# Reading a nanobody interface on a Papaver stress-inducible protein

Target, a stress-inducible protein from Papaver (possibly a single domain of it): MKGAEAFQEKQYSLAALWYSKALEIAPTDATLLSNRSSCHAYKQKGLEALKDATECISLRPDWPKAHYRAGVALSILKMYGKAADAFLKGLKLDPENKELEDAFRMLMKLD

Starting binder, a nanobody (VHH): QVQLQESGGGLVQPGGSLRLSCAASGTIIGSTAMGWYRQAPGKERELVASIASSGTTYYAESVEGRFTISRDNVKNTLYLQMNSLKPEDTAMYYCRDFNSKSWGQGTQVTVSS

The site is a mostly helical surface near the end of the target sequence. Target Ala84, Leu88, Phe104 and Met108 offer nonpolar surface, accompanied by Tyr80 and the charged Asp85, Lys92 and Arg105. Target Leu110 and Asp111 lie in the terminal loop.

All structures and outcomes here are model predictions, and none is an experimental result. Residues are numbered sequentially along each chain, without an antibody numbering scheme. Every substitution is in the binder, and each variant is built on and compared with the incumbent, the best design so far.

## 1. What does p.Ala33Asp do in CDR1?

It is predicted to destabilize the complex. Binder Ala33 makes a backbone hydrogen bond to target Asp85, so an aspartate here plausibly brings two negative charges together. The variant cannot be placed reliably on the target, which leaves that explanation uncertain. The starting design remains the incumbent.

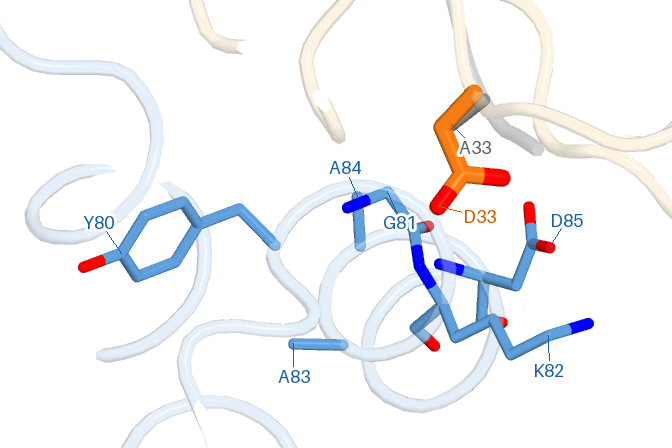
The p.Ala33Asp variant is laid onto the incumbent's pose near target Gly81, Ala84 and Asp85, with the old side chain gray, the new one orange and target residues blue. Only one of the repeated predictions is pictured each time, with dashes for its possible hydrogen bonds; the text counts only contacts that most of the models share.

## 2. How does p.Tyr58Phe fare in CDR2?

Predicted affinity is about the same, and the incumbent stays. Binder Tyr58 rests against target Leu88 and Phe104 and hydrogen-bonds to Arg105. Phenylalanine, lacking the hydroxyl, loses that bond but keeps both nonpolar partners and adds target Leu91. The loss and the gain may offset each other.

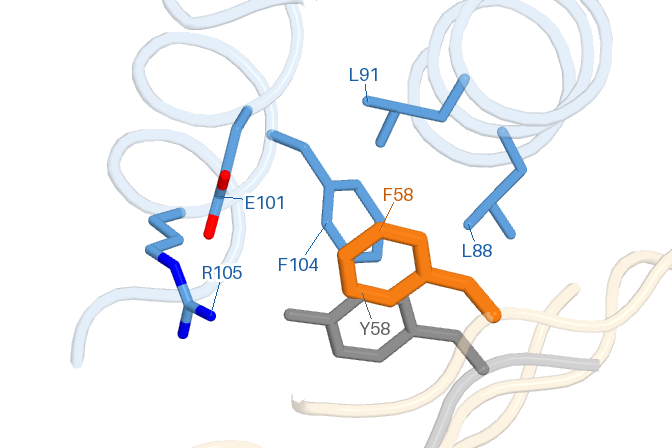
Binder p.Tyr58Phe is shown with target Leu88, Leu91, Phe104 and Arg105.

## 3. What happens with p.Tyr58Glu?

The predicted effect is neutral, so tyrosine stays. Glutamate retains only the contact with target Leu88, and binder Phe98 also loses touch with target Ala84. These contacts do not explain why the substitution is tolerated.

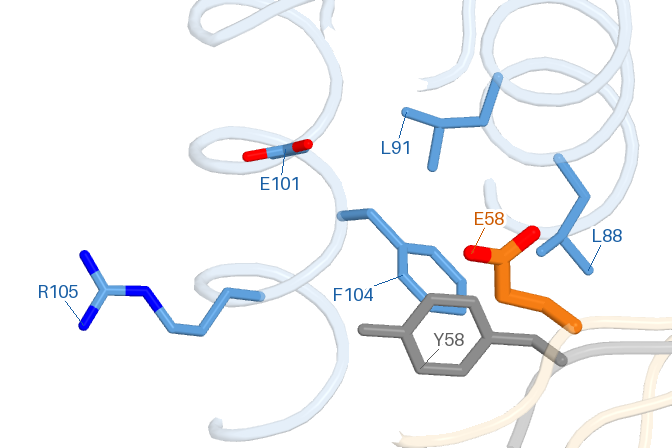
Binder p.Tyr58Glu appears beside target Leu88, Glu101, Phe104 and Arg105.

## 4. What do p.Ser31Tyr, p.Thr32Ile and p.Thr56Leu do together?

The variant is predicted to bind more weakly and is set aside. In the incumbent's CDR1, Ser31 grazes target Lys82, while Thr32 brushes target Gly81, Lys82 and Asp85. In CDR2, Thr56 leans on target Lys92. All three replacements add bulk, but without a dependable model of the complex, none can be singled out.

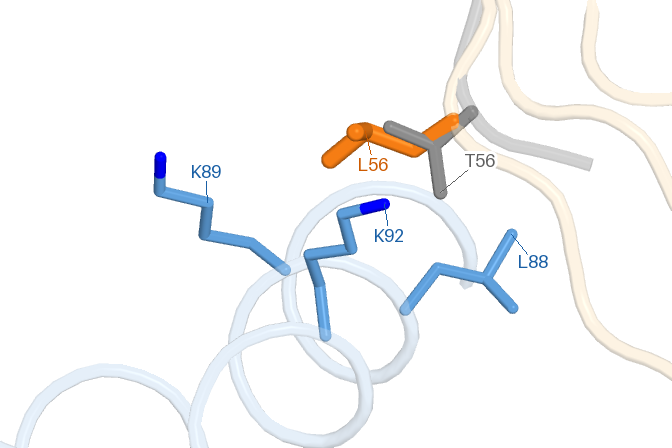
Binder p.Thr56Leu is drawn with target Leu88, Lys89 and Lys92.

## 5. How does the combination of p.Ala33Gly, p.Ser50Arg and p.Arg96His fare?

Predicted affinity is lower, and the incumbent stands. Beforehand, binder Ala33 bonds to target Asp85, CDR2 Ser50 skims target Leu88 and Phe104, and CDR3 Arg96 just reaches target Met108 and Lys109. Glycine might loosen CDR1, or arginine might crowd a nonpolar patch with charge. The variant's placement is too uncertain to tell.

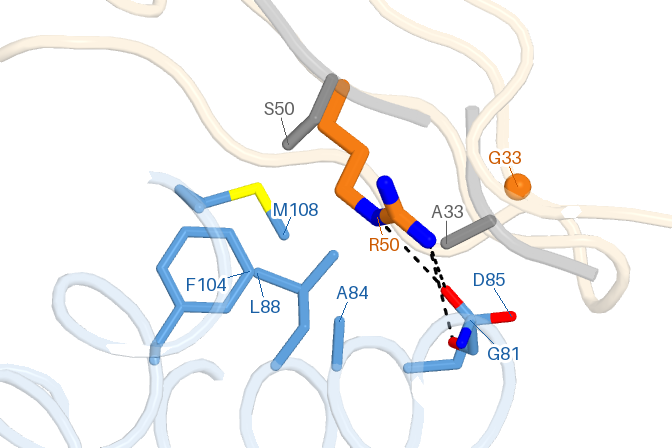
Binder p.Ser50Arg and p.Ala33Gly are shown with target Asp85, Leu88, Phe104 and Met108.

## 6. What follows from p.Ala33Leu, p.Ala52Lys and p.Phe98Asp?

The modelled interaction gets weaker, so none is kept. Binder Ala33 and CDR2 Ala52 both meet target Asp85, with Ala52 also against target Leu88. CDR3 Phe98 covers target Ala84 and Met108. Enlarging the alanines could cause crowding, and aspartate is a poor partner for nonpolar surface, but no reliable arrangement emerges to separate these possibilities.

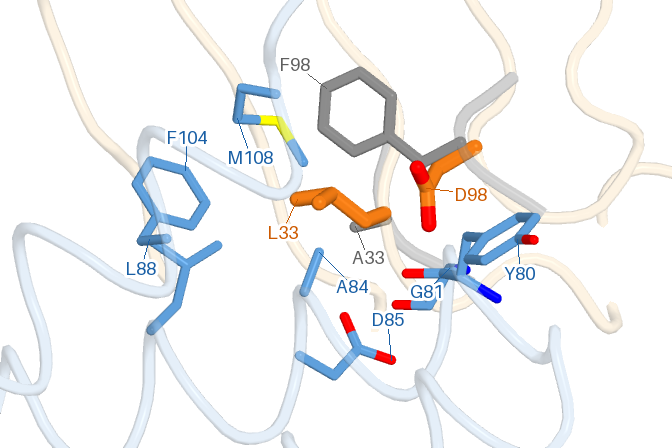
Binder p.Phe98Asp and p.Ala33Leu are overlaid on the incumbent's pose near target Ala84, Asp85, Leu88 and Met108.

## 7. What does p.Ala33Trp do?

Its predicted effect is negative, and alanine stays. The largest side chain now occupies a position whose backbone, in the incumbent, is close enough to bond with target Asp85. There may be too little room, although the new contacts cannot be established.

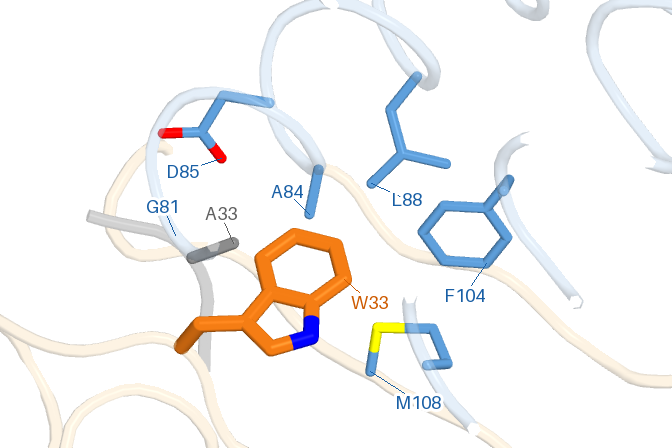
Binder p.Ala33Trp appears with target Gly81, Ala84, Asp85 and Leu88.

## 8. How does p.Ser31Thr fare?

The modelled interaction is essentially unchanged, and serine stays. The faint contact with target Lys82 disappears, and threonine finds no lasting partner. Binder framework residues Arg45 and Trp103 also leave target Leu110, which suggests that those contacts contribute little.

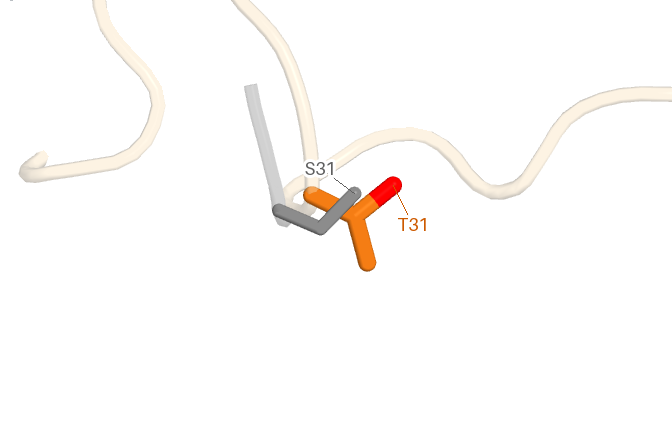
Binder p.Ser31Thr is shown with no target residue near enough to draw.

## 9. What happens with p.Ala52Leu, p.Arg96Ser and p.Phe98Met?

Together they are predicted to destabilize the complex, leaving the incumbent in place. They alter binder Ala52 against target Asp85 and Leu88, binder Arg96 near target Met108 and Lys109, and binder Phe98 against target Ala84 and Met108. Leucine may be too large for position 52, but the bound geometry is uncertain and no substitution is tested alone here.

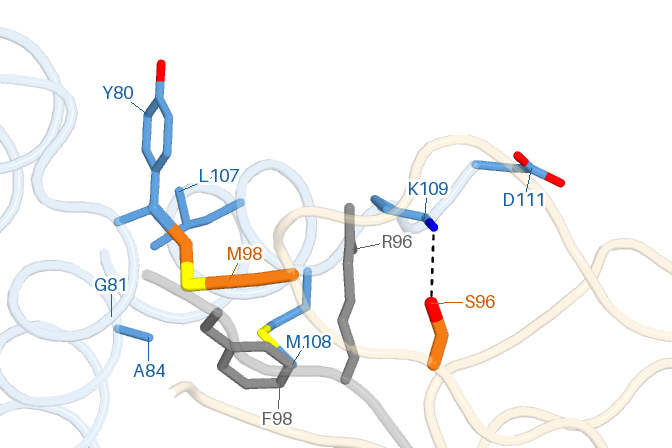
Binder p.Phe98Met and p.Arg96Ser are drawn with target Tyr80, Ala84, Met108 and Lys109.

## 10. What does p.Asn99Ile do in CDR3?

The variant is predicted to bind more weakly, so asparagine stays. Binder Asn99 lightly touches target Met79, Tyr80 and Gly81. A branched, nonpolar residue might disturb the loop's shape, but there are no trustworthy new contacts to explain the result.

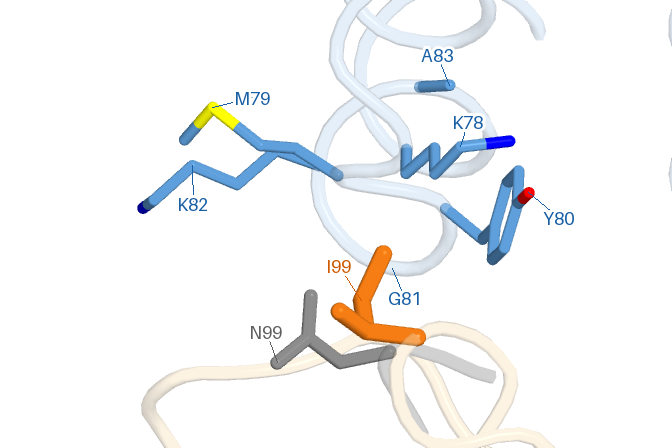
Binder p.Asn99Ile is overlaid on the incumbent's pose beside target Met79, Tyr80 and Gly81.

## 11. How does p.Lys101Arg fare in CDR3?

Predicted affinity is much higher, and this variant becomes the incumbent. Binder Lys101 lies against target Tyr80 and forms a salt bridge with Asp111. Arginine keeps the Tyr80 contact, settles against target Leu110 and Asp111, and replaces the salt bridge with a hydrogen bond to the Asp111 backbone.

Binder Arg96 also gains a hydrogen bond to the backbone of target Leu110, while binder Arg45 and Trp103 lose contact with that residue. Since the charge is unchanged, the benefit probably comes from arginine's broad, flat guanidinium group, which may help CDR3 hold the target's terminal loop.

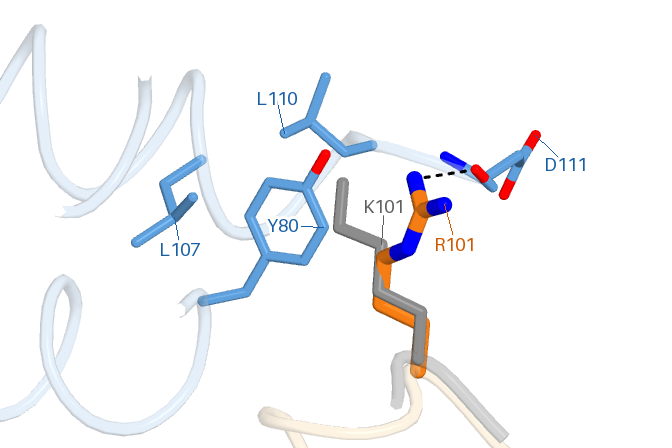
Binder p.Lys101Arg is shown with target Tyr80, Leu107, Leu110 and Asp111.

## 12. What happens with p.Ala33Pro?

It is predicted to destabilize the complex severely, and is not kept. Proline presses against target Gly81, Ala84 and Asp85, but the backbone hydrogen bond to Asp85 disappears, as does binder Thr32's contact with target Gly81. Proline lacks an amide hydrogen and restricts the backbone, so it may distort CDR1 in ways that cost more than the bond alone.

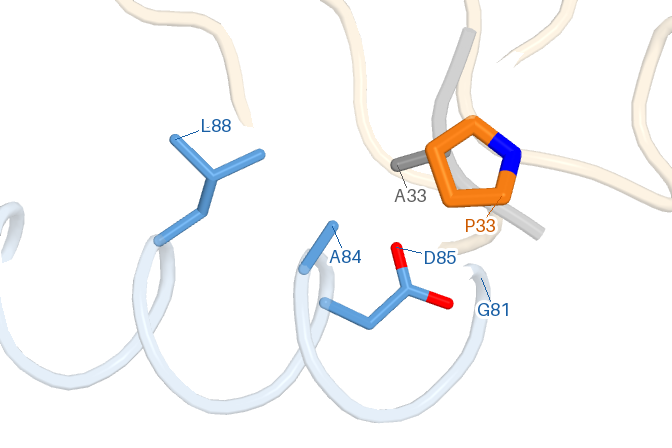
Binder p.Ala33Pro appears beside target Gly81, Ala84, Asp85 and Leu88.

## 13. What do p.Ile29Val, p.Tyr58Phe and p.Phe98Leu do together?

The modelled interaction gets weaker, and the incumbent holds. CDR1 position 29 has no persistent target contact before or after. In this incumbent, Tyr58 touches target Leu88, Leu91, Glu101 and Phe104 and hydrogen-bonds to Glu101 and Arg105. Phenylalanine loses those bonds and the Leu91 contact, though it rests against Arg105.

Binder Leu98 keeps target Met108 but trades Ala84 for Tyr80 and Leu107. Elsewhere, binder Thr56 gains target Leu88, binder Thr32 leaves target Gly81, and binder Ala33 loses its bond to target Asp85. This variant alone cannot show which substitution is responsible.

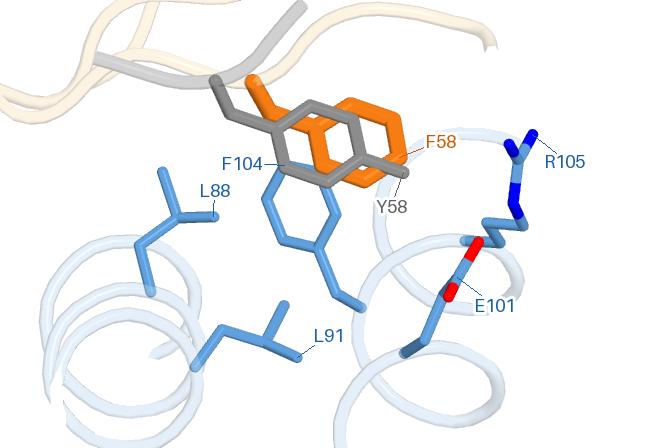
Binder p.Tyr58Phe is drawn with target Leu88, Leu91, Glu101, Phe104 and Arg105.

## 14. What do p.Ile29Val, p.Thr56Ile and p.Tyr58Phe do together?

The variant is predicted to bind more tightly, and all three substitutions join Arg101 in the incumbent. Where binder Thr56 touches only target Lys92, isoleucine also reaches Leu88 and Lys89. Lysines have long hydrocarbon stems, so this patch can suit a nonpolar partner.

Binder Phe58 gives up tyrosine's hydrogen bonds and its contact with target Glu101, lying against Leu88, Leu91, Phe104 and Arg105. Binder Val29 has no steady partner, and binder Ala33 again loses its bond to target Asp85, so that bond appears dispensable. Ile56 is a plausible contributor, but no variant isolates it.

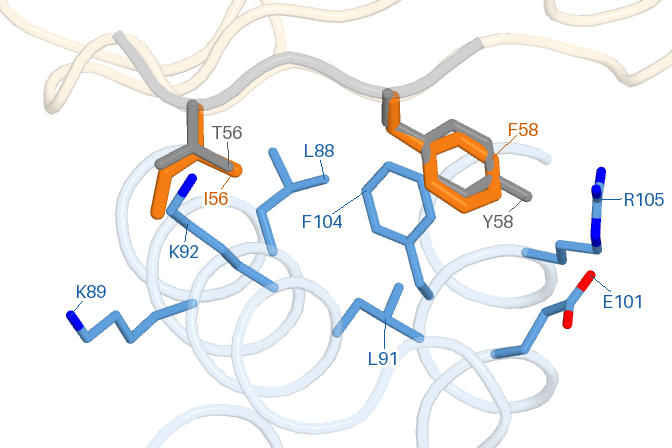
Binder p.Tyr58Phe and p.Thr56Ile are shown with target Leu88, Lys89, Lys92, Phe104 and Arg105.

## 15. How does p.Phe98Leu fare alone?

The predicted effect is negative, so phenylalanine stays. Leucine again keeps target Met108 and exchanges Ala84 for Tyr80 and Leu107, while binder Ala52 loses target Leu88. Its short, branched shape may fit less well despite the new neighbours. This could also account for part of the result in variant 13.

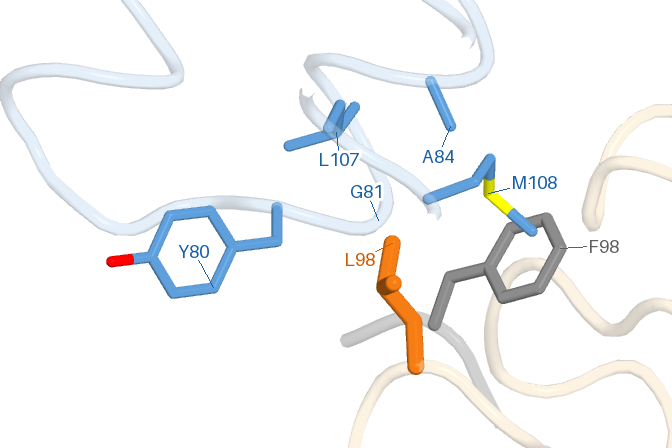
Binder p.Phe98Leu appears with target Tyr80, Ala84, Leu107 and Met108.

## 16. What does p.Ser31Arg do?

Predicted affinity stays about level, and the incumbent is retained. Neither serine nor arginine makes a lasting target contact here, so the added length and charge probably face solvent.

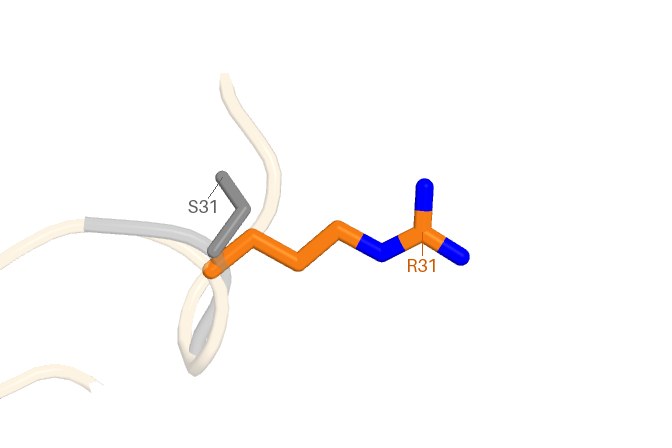
Binder p.Ser31Arg is shown with no target residue close enough to include.

## 17. How does p.Phe98Met fare alone?

It is predicted to stabilize the complex and is carried forward. Methionine keeps target Met108 and exchanges Ala84 for Tyr80. Leucine also reaches Tyr80, so that contact cannot be the whole explanation, and methionine's flexible, unbranched chain may simply fit better. The same substitution appears in variant 9, whose lower predicted affinity may therefore reflect its other substitutions or the earlier incumbent.

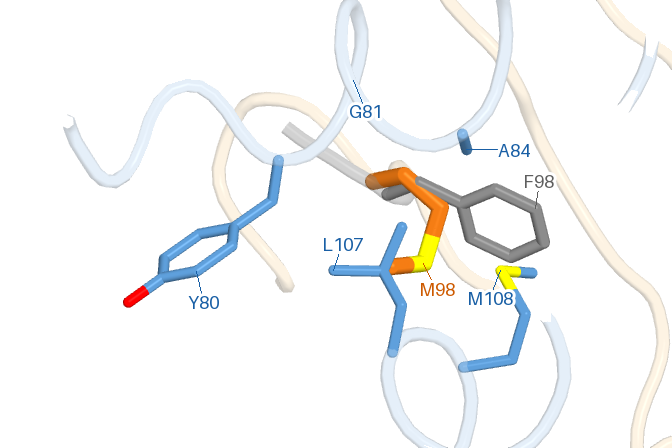
Binder p.Phe98Met is drawn with target Tyr80, Ala84, Leu107 and Met108.

## The resulting design

The best design overall carries p.Ile29Val, p.Thr56Ile, p.Tyr58Phe, p.Phe98Met and p.Lys101Arg. It is predicted to bind far more tightly than the starting nanobody, and its interface is modelled with confidence.

Final sequence: QVQLQESGGGLVQPGGSLRLSCAASGTIVGSTAMGWYRQAPGKERELVASIASSGITFYAESVEGRFTISRDNVKNTLYLQMNSLKPEDTAMYYCRDMNSRSWGQGTQVTVSS

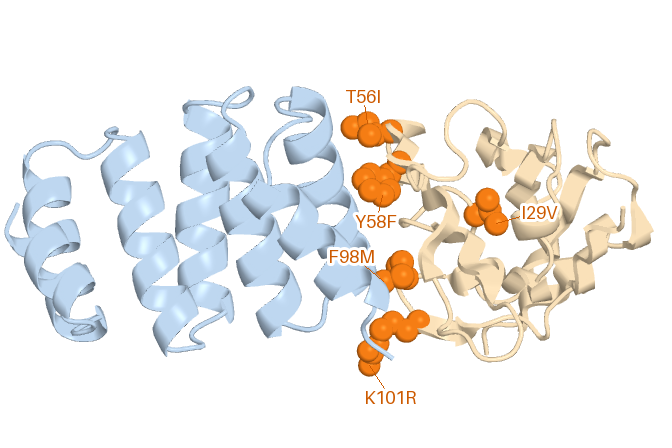
The whole final complex shows the target in pale blue and the binder in pale orange, with side chains that differ from the start as orange spheres.

## What this target wants from a binder

In CDR3, the predictions favor arginine at 101, lying against target Tyr80 and bonding to the Asp111 backbone. Binder Arg96 and framework Tyr37 add hydrogen bonds to the backbone of target Met108, with Arg96 also bonding to that of target Leu110. At binder position 98, flexible, nonpolar methionine is preferred to phenylalanine, and phenylalanine to leucine.

Along the helices, the predictions favor a largely nonpolar face. Binder Ile56 and Phe58, adopted together, cover target Leu88 and its neighbours, while framework Leu47 meets target Phe104 and Met108. Position 58 appears tolerant, since even glutamate is neutral in the starting design. Beside target Asp85, the binder retains small Ala52 and hydrogen-bonding Ser53.

The predictions argue against replacing binder Ala33 with an acidic, bulky or backbone-restricting residue, and against isoleucine at 99. Larger residues at 50 and 52 are suspect, though tested only in combinations. Binder position 31 lies at the margin of the interface, where neither threonine nor arginine brings a predicted gain.